# Antibody mutations against a nitrate reductase

Our target is nitrate reductase from Alphaproteobacteria, possibly a single domain of it.

Target sequence, whose residues carry no prefix: MANPAASVSPFFRKADQAAVRRLKQQTSERFRLSEDVIIMVTELACTIPGCPPVETVFAFWPEDGQRRQFKIFKPAAEVDEADLPPWWMKDALIVPDWIDCECC

Starting antibody Fv, with heavy (H:) and light (L:) chains each numbered sequentially: VH: QVQLVQSGGGLVQPGGSLRVSCAASGFSLSNTIMDWVRQAPGKGFEWVGRSIKWGSISTTEYAASVRGRFTISRHTSEDLLYLELNTVKTEDTAVYFCARWKNGYSDSSYFVFFIDIWGQGTMVTVSS VL: DIQMTQSPSSVSASVGDRVIITCRASQGIRKDLAWYQQKPGRAPRLLIYDASNLQSGVPSRFSGRGSGTEFTLTINSLQPEDFATYYCQQDYSSPSTFGGGTKVEIK

Every structure and binding effect here is a computed prediction rather than a measurement.

## Round 1: H:W101->L and H:F111->W

We begin with H:W101->L and H:F111->W in CDR-H3, and the pair ranks far lower than the starting design. Originally, H:W101 rests against W88, and H:F111 against the helical E81 and A82. The variant cannot be placed reliably, so lost aromatic contact and added bulk both remain suspects.

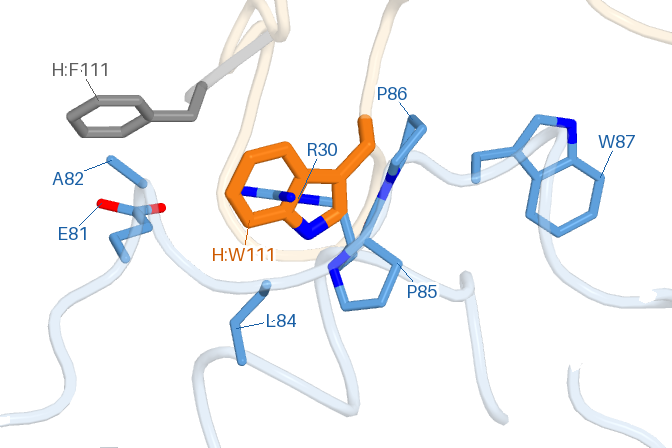
H:F111->W, overlaid on the earlier pose near E81 and A82, with the old side chain gray, the new one orange and target residues blue. These views use one predicted model apiece and draw its polar contacts as dashes; the text goes by what most predictions agree on, which may be fewer bonds.

## Round 2: H:F113->D

H:F113->D, also in CDR-H3, is predicted to destabilize the complex severely. The phenylalanine covers P85 and P86, whose rings make good partners for an aromatic face. We have no dependable structure for the variant, but a small, charged side chain probably suits this nonpolar patch poorly.

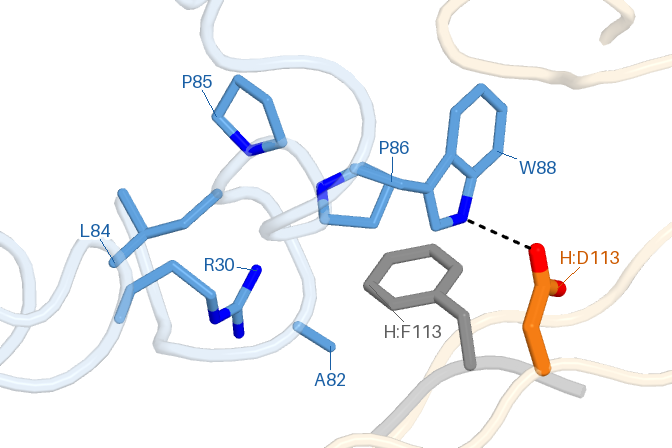
H:F113->D beside the target's P85 and P86.

## Round 3: H:I57->M

Moving to CDR-H2, H:I57->M is predicted to impair binding. Isoleucine reaches F70, P85, M89 and L93, while methionine keeps only M89 and L93. Both are hydrophobic, so shape is the likely difference: a compact, branched side chain seems to fit better than a long, flexible one.

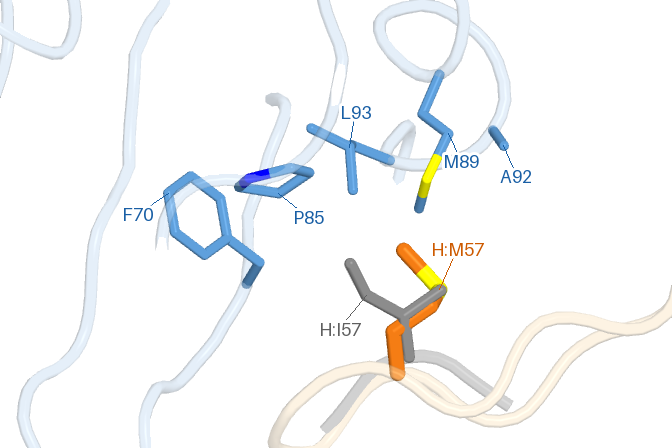
H:I57->M among the target's F70, P85, M89 and L93.

## Round 4: H:R50->K

With H:R50->K in CDR-H2, we expect a weaker binder. Either residue meets W88, but L:D91 loses its own contact with that tryptophan, while H:F111 picks up the target's R30. The charge is unchanged, so perhaps arginine's flat end supports the ring better than lysine can.

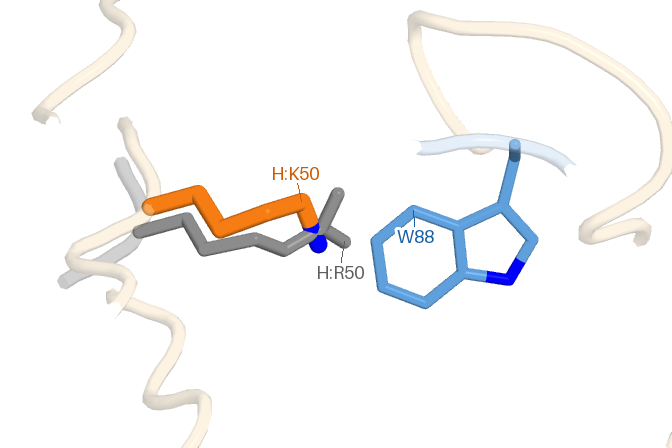
H:R50->K next to the target's W88.

## Round 5: H:W54->L and L:R30->Y

Pairing H:W54->L in CDR-H2 with L:R30->Y in CDR-L1 gives a design that ranks far lower. In the incumbent, still our starting design, H:W54 lies against D83 and P85 and hydrogen-bonds to the D83 backbone, which a leucine side chain cannot do. L:R30 touches the like-charged R32, so tyrosine could relieve some repulsion. The variant's placement is uncertain, and we cannot separate these effects.

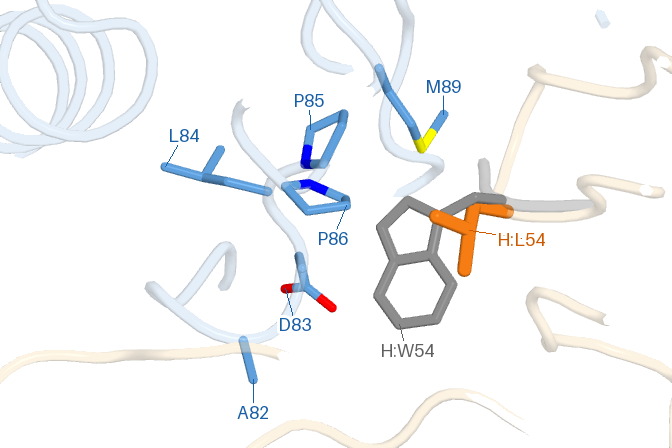
H:W54->L near the target's D83 and P85.

## Round 6: H:F113->H and L:Y92->T

Together, H:F113->H and the CDR-L3 mutation L:Y92->T are predicted to destabilize the complex. Histidine holds P86 but lets go of P85. Threonine keeps the backbone hydrogen bond to W87 but gives up tyrosine's packing there. New hydrogen bonds, from L:T92 to R32 and L:D91 to W88, apparently fail to repay the lost nonpolar contact.

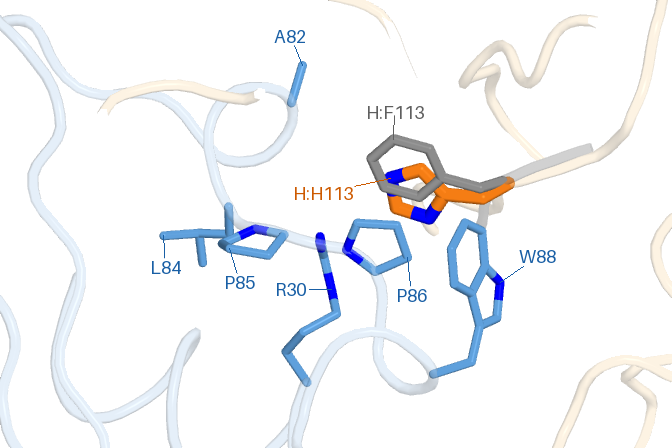
H:F113->H with the target's P85, P86 and W88.

## Round 7: H:I52->V and H:F113->L

Next come H:I52->V and H:F113->L, which are predicted to impair binding greatly. The first shortens a CDR-H2 side chain touching M89, and the second removes the ring over P85 and P86. No trustworthy structure emerges, so either could be responsible, although both preserve hydrophobic character.

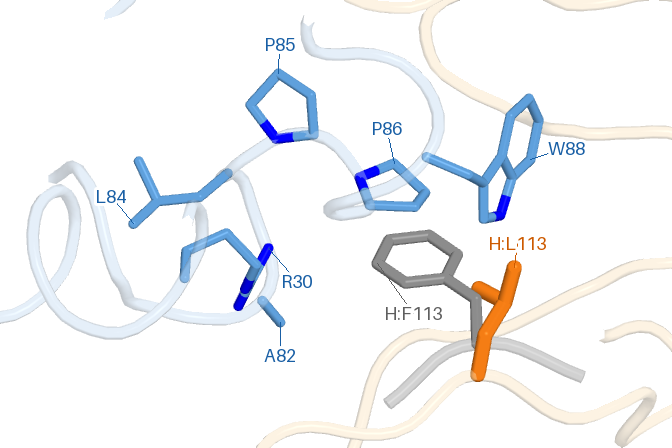
H:F113->L by the target's P85 and P86.

## Round 8: H:F113->W and L:Y92->D

The combination of H:F113->W and L:Y92->D is predicted to improve binding, and becomes the incumbent. Tryptophan offers P85 and P86 a broader aromatic face. Aspartate trades packing against W87 for a salt bridge with R32, retaining the backbone hydrogen bond to W87. Both make chemical sense, and this round cannot divide the credit.

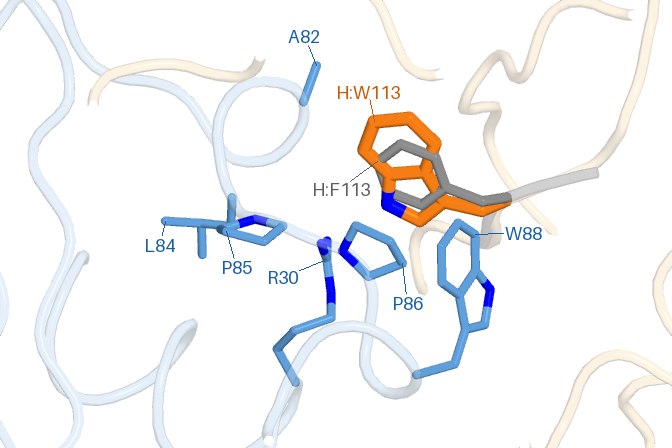
H:F113->W alongside the target's P85, P86 and W88.

## Round 9: L:D92->M

L:D92->M leaves predicted binding essentially unchanged, so we keep aspartate. Methionine loses both the salt bridge and the hydrogen bond, only grazing R32, W87 and W88. Meanwhile, H:W113 and L:D32 gain contact with W87, and H:Y105 with E81. Either these compensate, or the salt bridge is worth little.

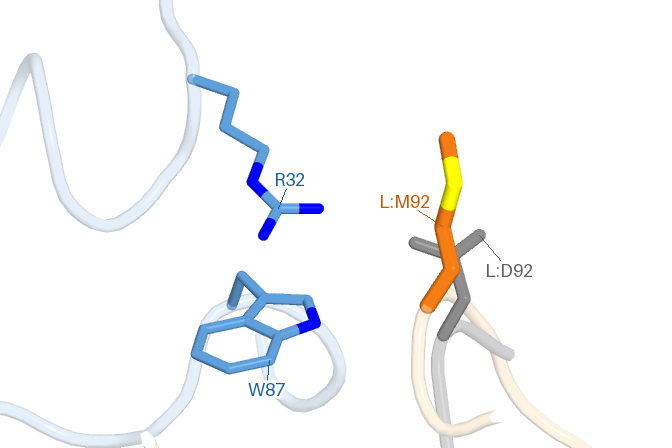
L:D92->M near the target's R32 and W87.

## Round 10: H:S56->A and L:D92->T

A design with H:S56->A and L:D92->T ranks about level with the incumbent, which stays. In CDR-H2, alanine loses serine's side-chain hydrogen bond to the strand residue K71, but preserves the backbone pairing and the contacts with K71 and F73. Threonine only brushes the target. Elsewhere, L:D32 and L:D91 engage W87, while H:I33 leaves M89 and H:W54 stops packing against D83. The gains and losses may cancel.

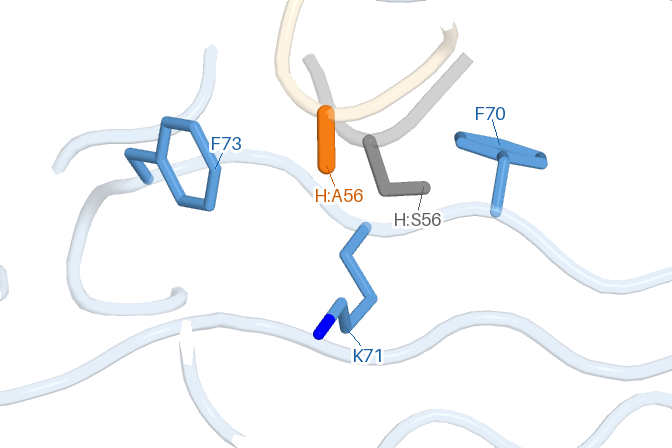
H:S56->A beside the target's F70, K71 and F73.

## Round 11: H:R50->W

H:R50->W is expected to bind about as well as the incumbent, and is not carried forward. Tryptophan meets W88 just as arginine does. Recall that lysine ranks lower here: taken together, the results suggest that a flat group matters more than a positive charge.

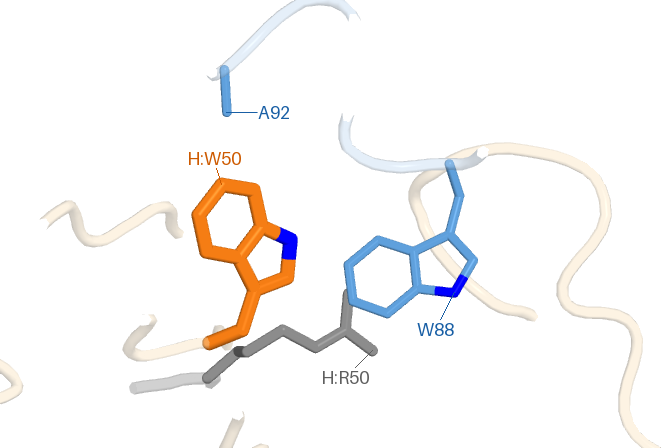
H:R50->W with the target's W88 and A92.

## Round 12: H:W54->L and H:F111->V

Combine H:W54->L with H:F111->V, and we expect a much weaker binder. Leucine abandons D83 and P85, hydrogen bond included, and touches M89 instead. Valine reaches R30, E81 and A82, where the incumbent's phenylalanine meets only E81, although H:N103 loses its packing against A82. Suspicion falls on leucine, which also features in round 5, but neither round isolates it.

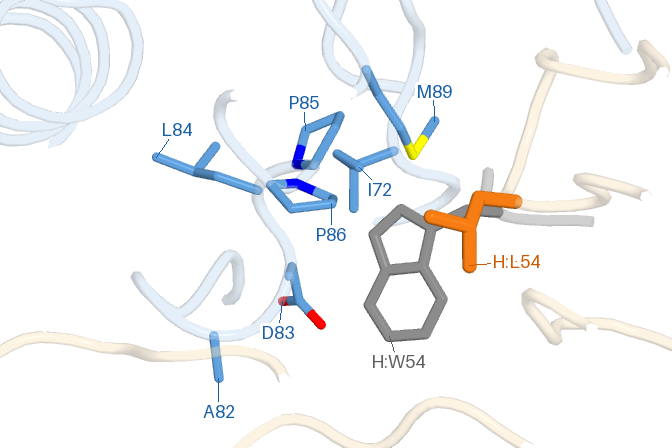
H:W54->L among the target's D83, P85 and M89.

## Round 13: H:I57->Y

H:I57->Y is predicted to destabilize the complex sharply. Tyrosine keeps M89 and L93 and adds A92, with a hydrogen bond to its backbone. However, it loses F70 and P85, and H:I33 comes away from M89. As with methionine, a longer side chain seems to fit poorly.

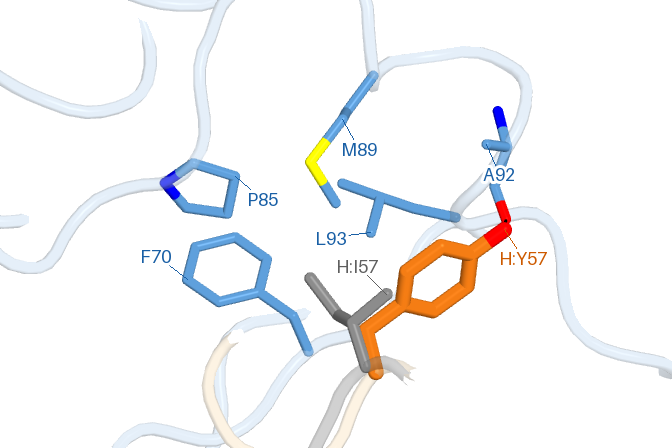
H:I57->Y near the target's F70, M89, A92 and L93.

## Round 14: H:G55->A and H:F111->V

With H:G55->A and H:F111->V, the design ranks higher and takes over as incumbent. Glycine in CDR-H2 only skims K71, I72 and F73, whereas alanine settles against I72 and may also stiffen the loop. Valine again spans R30, E81 and A82, as H:N103 loses its packing against A82. Either mutation could supply the gain, but H:W54->L now looks more likely to explain round 12.

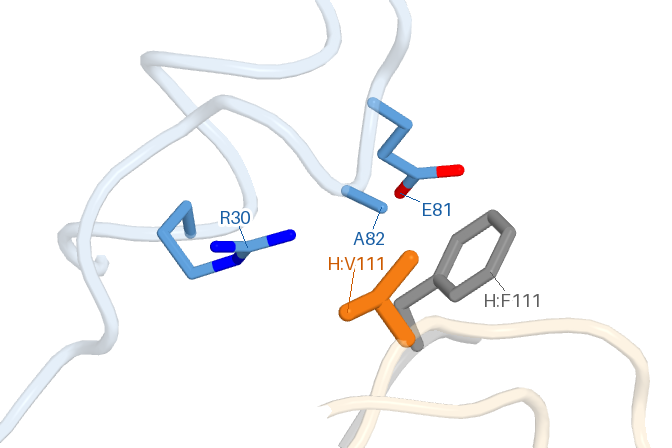
H:F111->V beside the target's R30, E81 and A82.

## Round 15: H:I52->V and L:D91->Q

Predicted binding holds steady with H:I52->V and L:D91->Q, and neither is kept. Valine still reaches M89. In CDR-L3, aspartate's faint contact with W88 gives way to a hydrogen bond from glutamine's backbone to W87. H:W113 regains P85, while H:I33 loses M89. This tolerance of valine points toward H:F113->L as the problem in round 7, though the backgrounds differ.

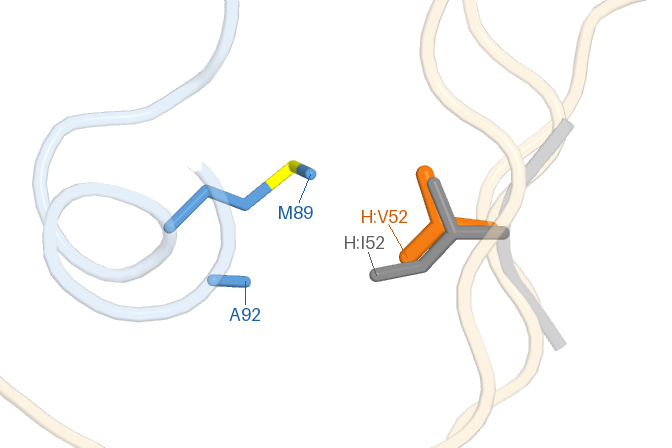
H:I52->V next to the target's M89 and A92.

## Round 16: H:W54->Y

H:W54->Y is predicted to stabilize the complex, giving us a new incumbent. Tyrosine preserves the P85 contact and the hydrogen bond to the D83 backbone, and adds packing against D83. Its neighbors adjust: H:A55 moves from I72 to F70 and takes over the K71 backbone pairing from H:S56, while H:I57 exchanges F70 for A92. A smaller ring that still donates a hydrogen bond may let the loop seat better.

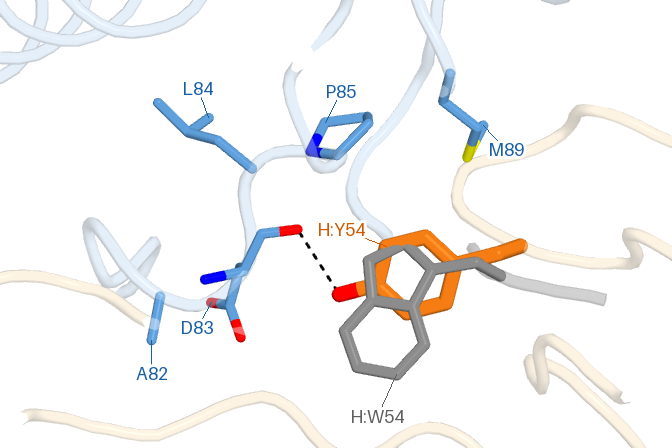
H:W54->Y with the target's D83, P85 and M89.

## What this target wants

The best design overall carries H:W54->Y, H:G55->A, H:F111->V, H:F113->W and L:Y92->D. It ranks far higher than the start, and its interface is modelled with confidence.

Final sequence: VH: QVQLVQSGGGLVQPGGSLRVSCAASGFSLSNTIMDWVRQAPGKGFEWVGRSIKYASISTTEYAASVRGRFTISRHTSEDLLYLELNTVKTEDTAVYFCARWKNGYSDSSYVVWFIDIWGQGTMVTVSS VL: DIQMTQSPSSVSASVGDRVIITCRASQGIRKDLAWYQQKPGRAPRLLIYDASNLQSGVPSRFSGRGSGTEFTLTINSLQPEDFATYYCQQDDSSPSTFGGGTKVEIK

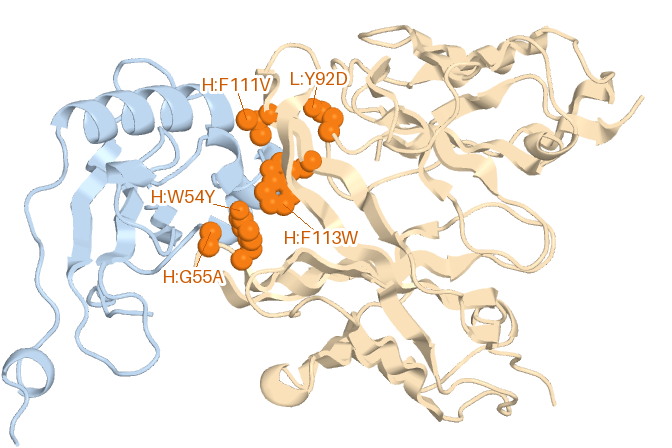
The whole final complex, with the target pale blue, the binder pale orange and the side chains that differ from the start as orange spheres.

So what should we take away? The predictions favor aromatic rings around the target's D83 to P86 stretch. At H:54, they prefer a ring that donates a hydrogen bond, tyrosine above tryptophan. At H:113, they favor tryptophan or phenylalanine against the prolines. Isoleucine is preferred at H:57, against M89 and L93, and small nonpolar residues at H:55 and H:111 are favored as a pair.

Around W88, the best design retains H:I33 and H:W101, with a flat group at H:50, where arginine and tryptophan rank alike. L:92 is more forgiving, since aspartate's salt bridge with R32 can go without a predicted penalty.

The predictions argue against lysine at H:50, methionine or tyrosine at H:57, and aspartate at H:113. Leucine at H:54, H:101 or H:113 and histidine at H:113 also look unfavorable, though we see them only in paired mutations. Overall, the models favor well-fitted nonpolar contact, and an extra hydrogen bond does not appear to make up for losing it.